User: The target is a MORN repeat protein from Flavobacterium branchiophilum.

Target sequence: MVQKQKEGLWVEYDTLDVVYKTIGKYQQNNQIGTWKYYRNNKLIRKEKYYKDTCKTKFYHPNGKLQKKGYTTFEVKDHLNHWYYFGKWQYYDKNRHYLHSKYYYKGKPSDSAFTDYQENEMRFSTH

Starting minibinder: MIRHRITDDDGATIEVRSDSPNAEIVEVTIREEAGSASVRIPRDRGRRLKRLALFIPPSALLRALR

Computed backbone of the complex, before any changes:
Amino acid sequence: MVQKQKEGLWVEYDTLDVVYKTIGKYQQNNQIGTWKYYRNNKLIRKEKYYKDTCKTKFYHPNGKLQKKGYTTFEVKDHLNHWYYFGKWQYYDKNRHYLHSKYYYKGKPSDSAFTDYQENEMRFSTH
Amino acid sequence: MIRHRITDDDGATIEVRSDSPNAEIVEVTIREEAGSASVRIPRDRGRRLKRLALFIPPSALLRALR
């Protein structure tokens, strides 16, 4: 049985209510570089990969930044898990900053919990 | 057993579960604070739902399925 690995630039389409498009590069089945996600020809998400972690941005329907932060793809015990982590910044449709939210392994923090450094310290300490 | 999970910024999840890499039927579970829903569907359709969850948060998908 021969397995084919994804390599190079890939463009993938799906149709549900509208057309969805994904553009990005693979290296040995791994996503690398910049990945772009379109809904009805409008960019709605962009990811920059650093191995399994991404700088991730989402966009309002009008094309302006909606939110940005980090996501990661974690593989453990036969579970492939994509989630938000760290500090996420949210913007209104006029590009005015609204607020931040914090995530630990995909779990949103209470509005009173603002310790972004706690997540960074866990990645850099024990 | 192989599980693929996406968690959105509201904490809702979509999980695609298969008993083996070659399973013809997969179980898709969407879970949020208010409740959950599961379906058993062909693998190709499960793959499509997982990819659509990259565009549509699980909580919105659950509302659309109702």
């Amino acid at each position: 049985m021969v397995q084919k690995q994804k390599e190079g630039l890939w463009v993938e389409y799906d149709t549900l209510d509208v057309v969805y498009k994904t553009i990005g590069k693979y290296q040995q089945n791994n996503q690398i570089g910049t990945w772009k996600y379109y809904r009805n020809n409008k960019l709605i998400r962009k990811e920059k990969y650093y191995k399994d972690t991404c700088k991730t941005k989402f966009y309002h329907p009008n094309g302006k930044l909606q939110k940005k932060g980090y996501t990661t793809f974690e593989v453990k015990d036969h579970l492939n898990h994509w989630y938000y982590f760290g500090k996420w910044q949210y913007y209104d449709k006029n590009r005015h900053y609204l607020h931040s939210k914090y995530y630990y392994k995909g779990k949103p923090s209470d509005s009173a919990f603002t310790d972004y450094q706690e997540n960074e310290m866990r990645f850099s300490t024990h | 057993m192989i599980r693929h999970r996406i968690t959105d910024d509201d904490g809702a999840t979509i999980e695609v579960r298969s008993d083996s890499p070659n399973a013809e039927i997969v179980e898709v579970t969407i879970r949020e604070e208010a409740g959950s829903a599961s379906v058993r569907i062909p693998r190709d359709r499960g793959r499509r739902l997982k990819r659509l969850a990259l565009f549509i948060p699980p909580s919105a998908l659950l509302r659309a399925l109702r």

Reply: All structures and binding effects described here are computed predictions, not laboratory measurements.

User: The first trial gives the binder asparagine in place of His4, lysine in place of Leu54 and valine in place of Ile56. On the target, histidine contacts Asn80, leucine Tyr37 and Arg45, and isoleucine Tyr20. What happens?

Reply: Predicted affinity rises, and this design becomes the reference, the basis for further mutations and comparisons. Asn4 and Val56 keep the old contacts. Lys54 forms a salt bridge with target Glu47, hydrogen-bonds to Gln31 and Tyr49, and rests on Trp82. Lysine plausibly suits this polar patch better, though its effect is not isolated.

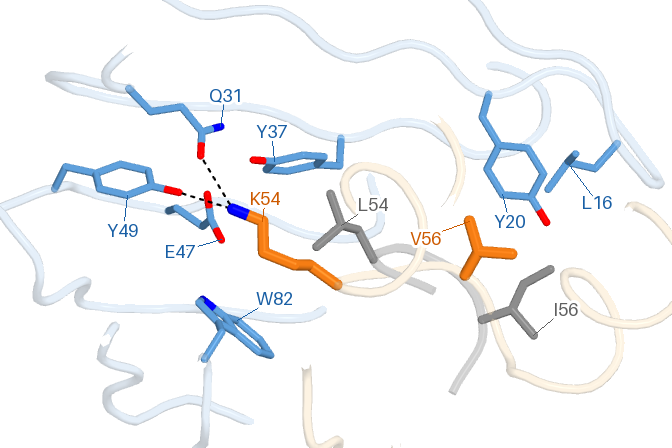
Lysine in place of Leu54 and valine in place of Ile56 appear with target Tyr20 and Glu47, with old side chains gray, new ones orange and target residues blue. The close-ups each come from a single predicted structure, whose polar contacts are dashed; some don't hold up in repeat predictions, and the text doesn't count them.

User: What about leucine in place of Ile6, glutamate in place of Asp9 and leucine in place of Ala37? Isoleucine touches target Trp82, aspartate meets Lys67, Tyr84, Tyr90 and Tyr103, and alanine has no lasting partner.

Reply: These are predicted to boost binding, and all join the reference. Leu6 stays against target Trp82, Glu9 keeps the Lys67 salt bridge but loses the Tyr90 hydrogen bond, and Leu37 finds no partner. The contacts do not clearly explain the gain.

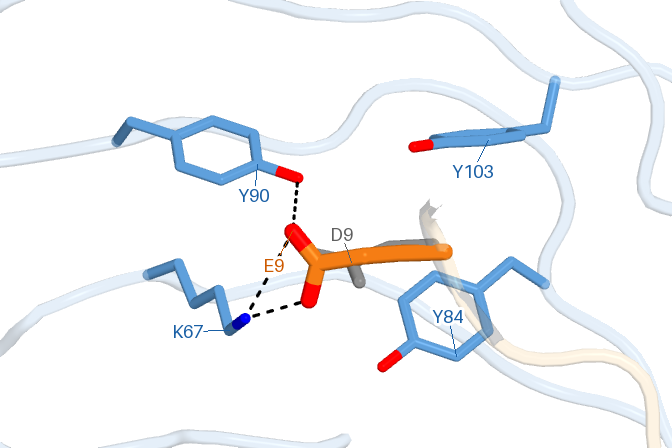
Glutamate in place of Asp9 appears with target Lys67, Tyr84, Tyr90 and Tyr103.

User: And lysine in place of both Arg43 and Arg47, with leucine in place of Ala60? Of these helix residues, only alanine reaches the target, grazing Asp17.

Reply: Predicted affinity falls sharply. Leu60 presses against target Asp17, while the lysines stay off the interface. Covering a charge with a hydrophobic group may be costly.

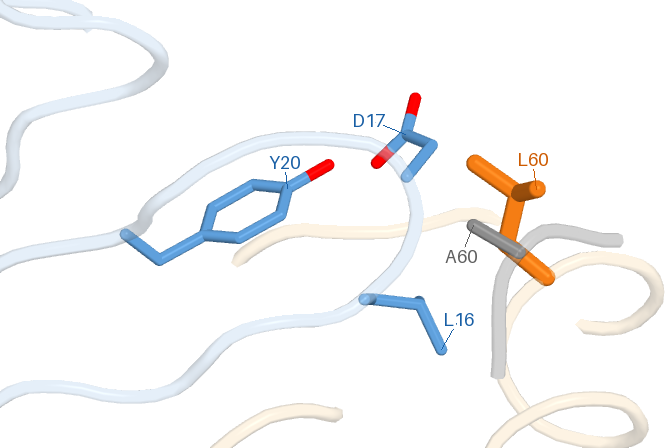
Leucine in place of Ala60 is shown with target Leu16 and Asp17.

User: How about isoleucine in place of Arg3, arginine in place of Leu52 and glutamate in place of Lys54? Arg3 lies along target His78 to Asn80, Leu52 touches Asp14 and Tyr20, and Lys54 pairs with Glu47.

Reply: The set is predicted to diminish binding greatly. Ile3 preserves the strand contacts, and Arg52 moves to target Thr15 and Leu16. Glu54 pairs with target Arg45 but loses Glu47, Gln31, Tyr49 and Trp82, making the charge reversal a likely contributor.

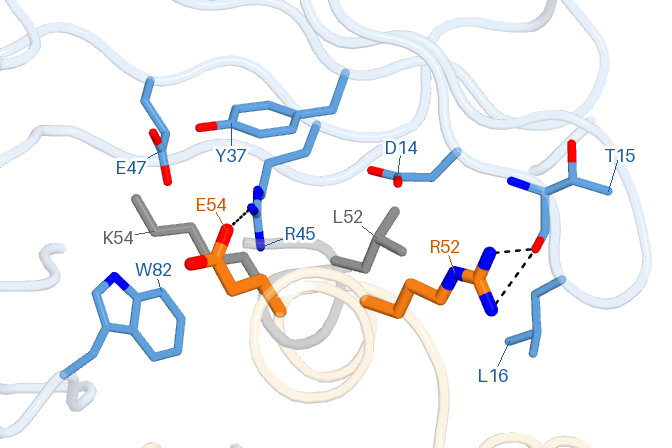
Glutamate in place of Lys54 and arginine in place of Leu52 appear with target Leu16, Arg45 and Glu47.

User: What of asparagine in place of Met1, glycine in place of Pro21 and arginine in place of Asn22, all in loops? Methionine brushes target His78, proline has no partner, and Asn22 grazes the target's own Met1.

Reply: Predicted affinity falls steeply. None of the new residues holds a contact, and the binder shifts, taking its Leu52 off target Tyr20. Altered loop shape might be responsible.

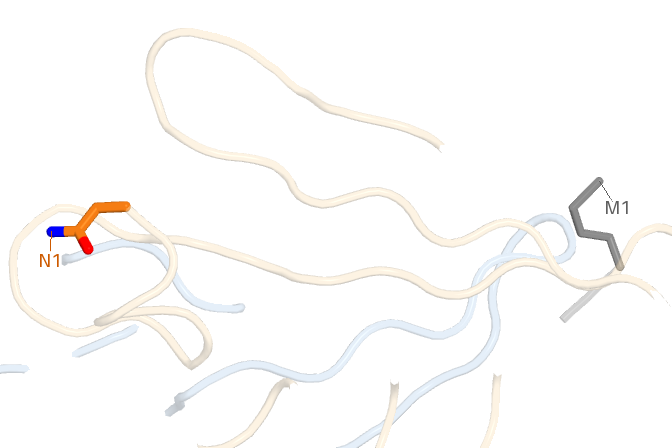
Asparagine in place of Met1 is shown with the old binder overlaid on the new pose.

User: Next come isoleucine in place of Arg51, tyrosine in place of Lys54 and glutamine in place of Leu61. Arginine contacts target Glu12, Asp14 and Thr22, lysine pairs with Glu47, and leucine skims Leu16.

Reply: Predicted affinity falls. Ile51 rests on target Asp14, Tyr54 lies against Arg45 and Trp82, and Gln61 has no partner. Packing probably cannot replace the salt bridges lost at both positions.

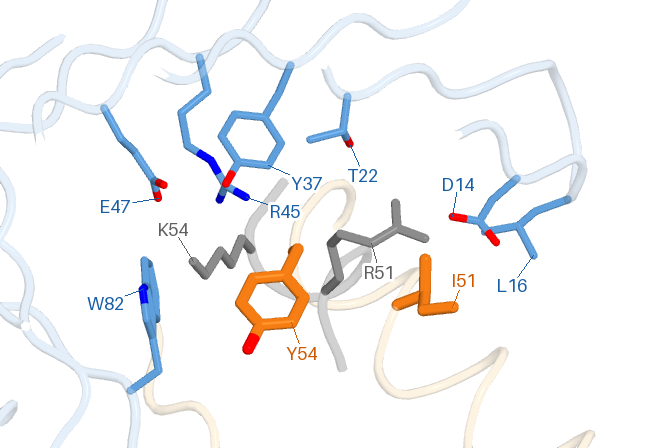
Tyrosine in place of Lys54 and isoleucine in place of Arg51 appear with target Asp14, Glu47 and Trp82.

User: And glutamine in place of Arg3, arginine in place of Glu9 and leucine in place of Phe55? Arg3 follows the target strand, Glu9 pairs with Lys67, and Phe55 nestles among Tyr20, Tyr37, Ile44 and Arg45.

Reply: Together they are predicted to diminish binding markedly. Gln3 and Leu55 retain those partners, but Arg9 loses its contacts and brings positive charge beside target Lys67, suggesting repulsion.

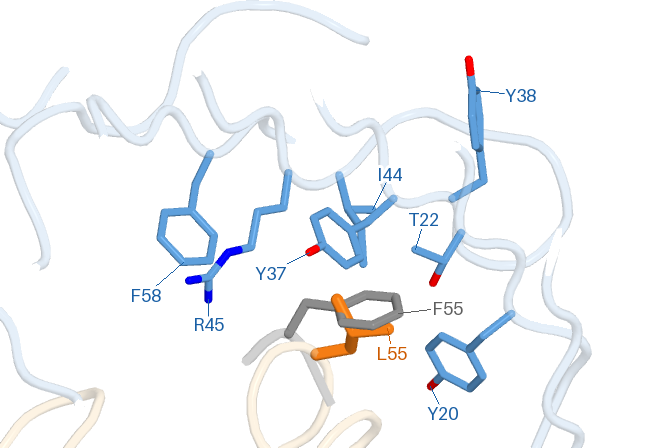
Leucine in place of Phe55 is drawn with target Tyr20, Tyr37 and Ile44.

User: What about aspartate in place of Asn22, which grazes target Met1, and methionine in place of Phe55, which sits against target Tyr20, Tyr37, Ile44 and Arg45?

Reply: Predicted affinity holds about level, so the reference stays. Asp22 has no partner, and Met55 keeps all but Arg45. A flexible hydrophobic chain can apparently stand in for the ring.

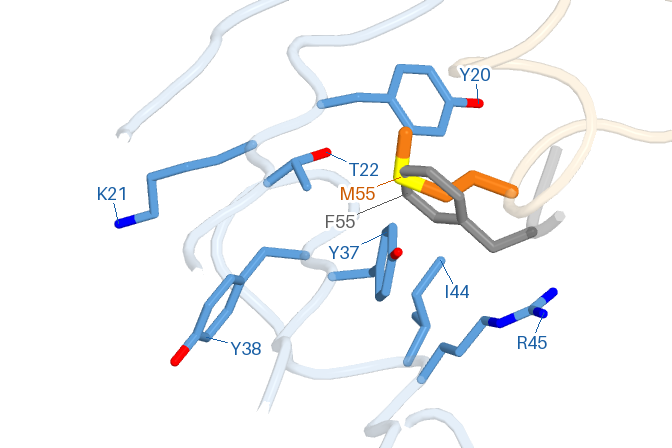
Methionine in place of Phe55 appears with target Tyr20, Tyr37, Ile44 and Arg45.

User: Consider tryptophan in place of Arg5, glutamine in place of Arg48 and serine in place of Ala60. Arg5 lies on target Leu79 and His81, Arg48 pairs with Asp14, and Ala60 brushes Asp17.

Reply: Here predicted affinity falls. Trp5 keeps the strand contacts, while Gln48 hydrogen-bonds to target Asp14 and Ser60 to Asp17. Trading a salt bridge for a neutral hydrogen bond may contribute.

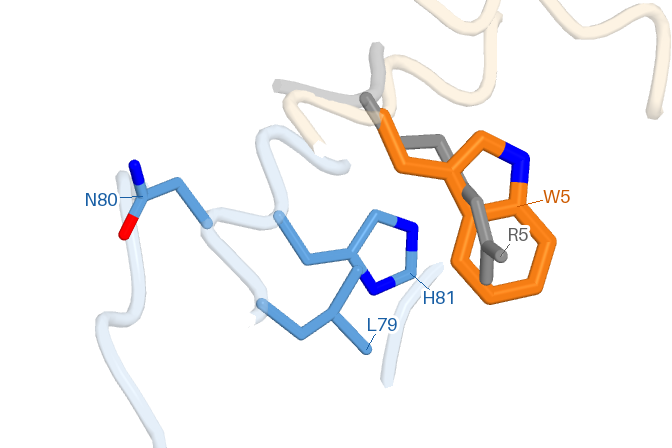
Tryptophan in place of Arg5 is shown with target Leu79, Asn80 and His81.

User: And aspartate in place of Asn22, with histidine in place of both Lys54 and Phe55? Asparagine skims target Met1, lysine pairs with Glu47, and phenylalanine covers the Tyr20 patch.

Reply: This trial is predicted to diminish binding. Asp22 remains unengaged, and His55 stays on the patch, adding a hydrogen bond to target Thr22. His54 loses target Glu47, Gln31 and Tyr49. Either that loss or the greater polarity at position 55 could be responsible.

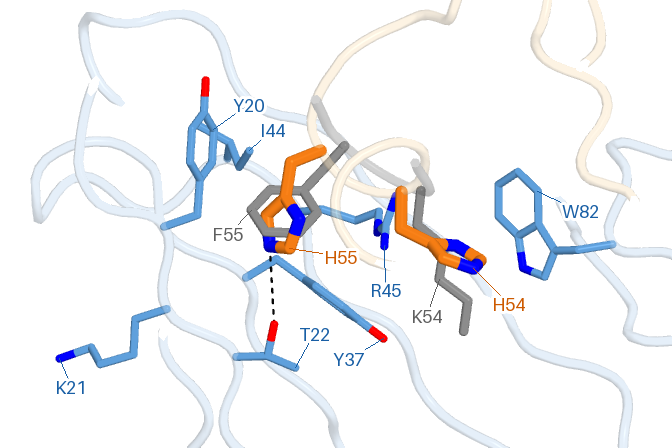
Histidines in place of Phe55 and Lys54 appear with target Tyr20, Thr22, Arg45 and Trp82.

User: What follows from glutamate in place of Arg3, asparagine in place of Arg5 and methionine in place of Glu9? Both arginines lean on target Leu79, and Glu9 pairs with Lys67.

Reply: Predicted affinity falls a long way. Glu3 and Asn5 both leave target Leu79, and the backbone bond to His78 disappears. Met9 lies among aromatic rings but cannot form the salt bridge. Weaker strand pairing and the lost charge may both matter.

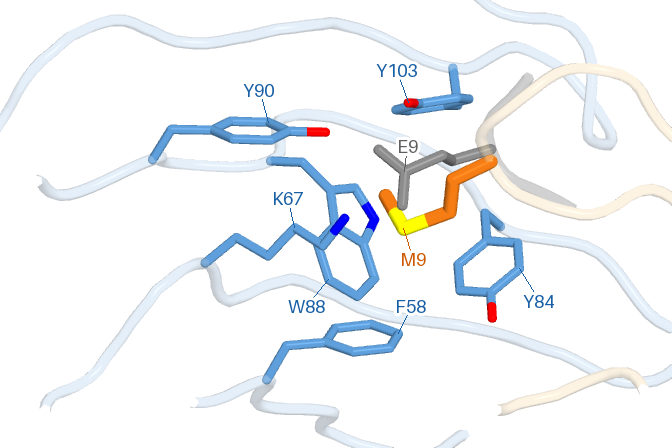
Methionine in place of Glu9 is drawn with target Lys67, Tyr84, Trp88 and Tyr103.

User: How about lysine in place of Arg48, tyrosine in place of Arg51 and glutamate in place of Leu52? All the original residues contact target Asp14.

Reply: These are predicted to diminish binding severely. The binder cannot be placed reliably, so its new contacts are unknown. Removing positive charge and adding negative charge near target Asp14 is a plausible cause.

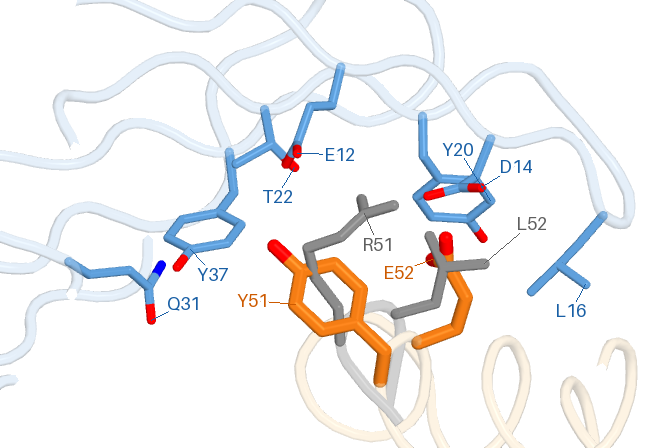
Tyrosine in place of Arg51 and glutamate in place of Leu52 appear with target Glu12, Asp14 and Tyr20.

User: And leucine in place of Ile30 with aspartate in place of Glu32? Both positions are in the third strand, without lasting target contact.

Reply: Predicted affinity rises, and both mutations enter the reference. Neither new residue engages the target. Binder Lys54 gains a hydrogen bond to target Tyr37 but nears the positive Arg45, while binder Arg51 loses Glu12 and Thr22. The benefit may be indirect, as these contacts do not readily account for it.

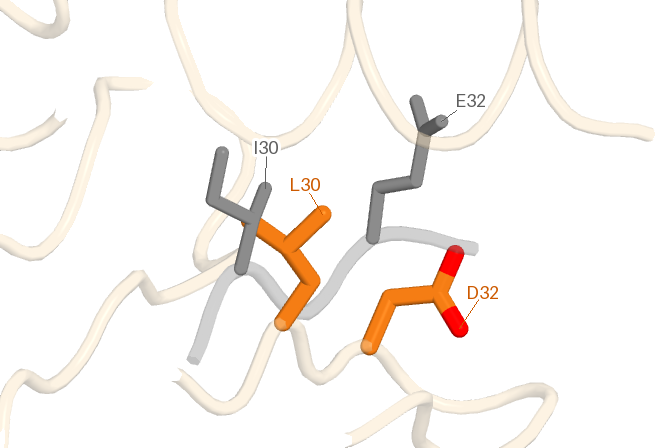
Leucine in place of Ile30 and aspartate in place of Glu32 are shown.

User: What about isoleucine in place of Val39, which has no partner, and methionine in place of Phe55, which touches target Tyr20, Tyr37 and Ile44?

Reply: Predicted affinity is essentially unchanged, and the reference stands. Ile39 stays off the interface and Met55 keeps those partners, again suggesting that the ring is optional.

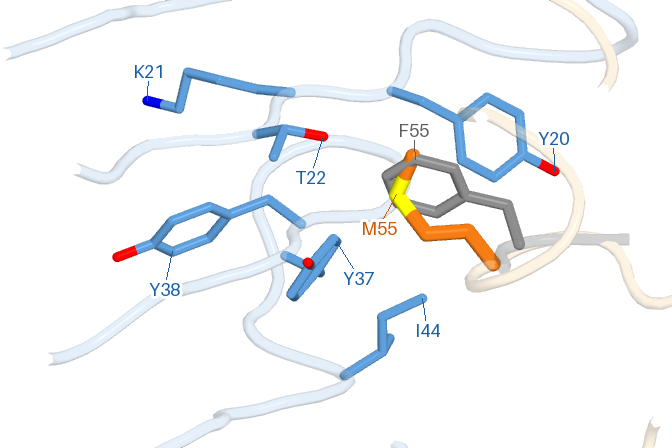
Methionine in place of Phe55 is shown with target Tyr20, Tyr37 and Ile44.

User: And aspartate in place of Asn22 with valine in place of Ile41? Neither holds a target contact in this reference.

Reply: Predicted affinity stays about the same, so neither is kept. The replacements also lack partners, which probably explains the tolerance.

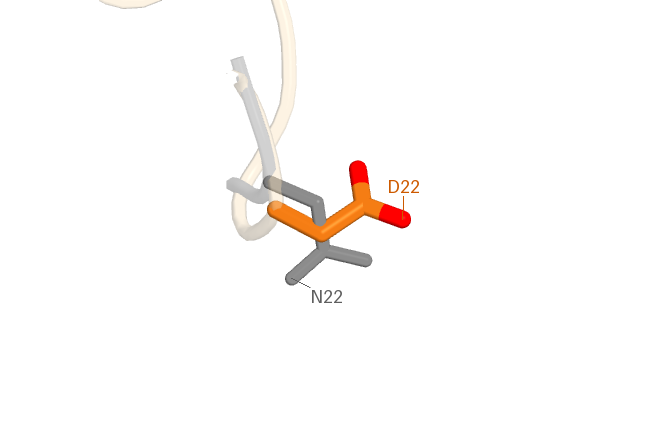
Aspartate in place of Asn22 is shown.

User: What of arginine in place of Asp44 and alanine in place of Arg47, both in the first helix and off the interface?

Reply: There is little change in predicted affinity, and the reference remains. No contacts form, so charge seems to matter little here.

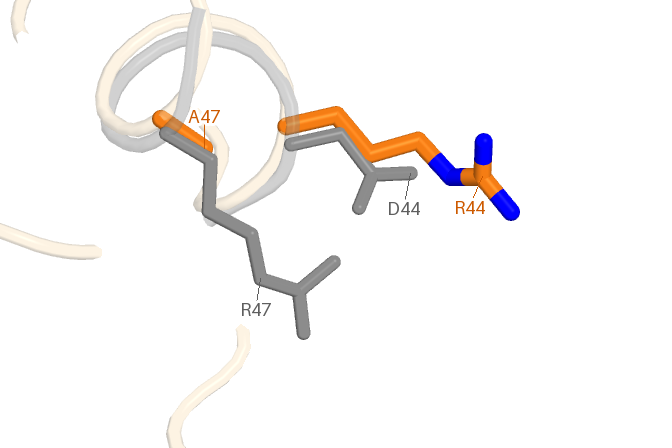
Alanine in place of Arg47 and arginine in place of Asp44 are drawn.

User: And asparagine in place of both Arg3 and Arg51, with alanine in place of Arg48? Arg3 follows the target strand, and the others form salt bridges with target Asp14.

Reply: Predicted affinity falls sharply. Asn3 maintains the strand contacts, but Ala48 and Asn51 let go of the target, pointing to the Asp14 salt bridges as the likely loss.

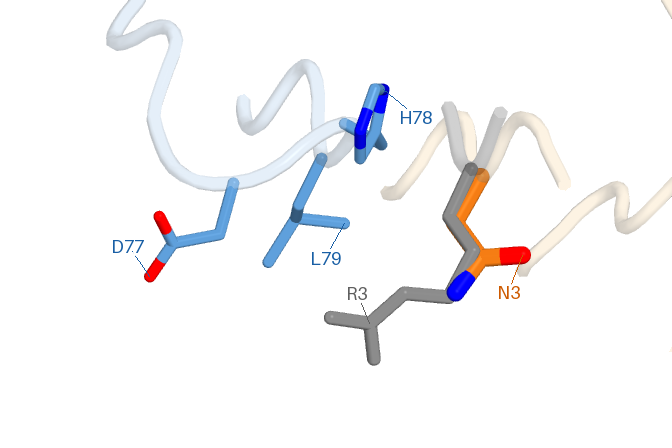
Asparagine in place of Arg3 appears with target Asp77, His78 and Leu79.

User: Which design comes out best, and what does this target want?

Reply: The best design is the reference from trial 13: MIRNRLTDEDGATIEVRSDSPNAEIVEVTLRDEAGSLSVRIPRDRGRRLKRLAKFVPPSALLRALR

It carries Asn4, Leu6, Glu9, Leu30, Asp32, Leu37, Lys54 and Val56. Its predicted affinity is far above the start's, and its interface is modelled with confidence.

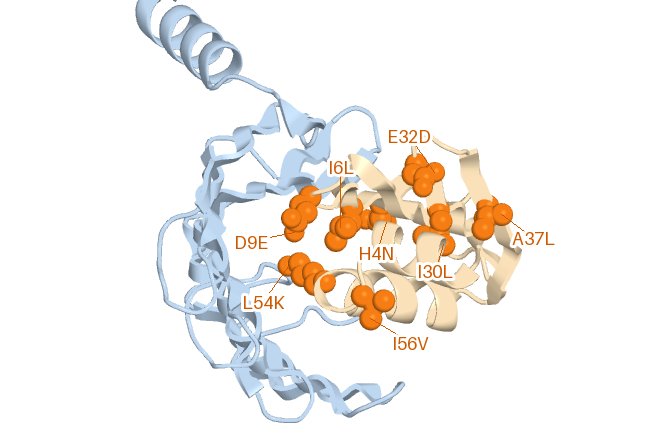
The whole complex shows the target in pale blue, the binder in pale orange and the changed side chains as orange spheres.

The predictions favor a binder strand, positions 3 to 7, whose backbone pairs with target His78, Asn80 and Trp82, with side chains at 3 and 5 covering Leu79. They also favor an acidic residue at 9 for target Lys67, arginines at 48 and 51 for Asp14, and lysine at 54 for Glu47. Hydrophobic side chains complete the interface: leucine at 52, and phenylalanine or methionine at 55 against target Tyr20, Tyr37 and Ile44.

They disfavor reversing or removing those charges, and possibly charge at 52, bulk at 60 or reshaping the loop at 21 and 22. Because every trial combines mutations, each single-position preference remains an inference.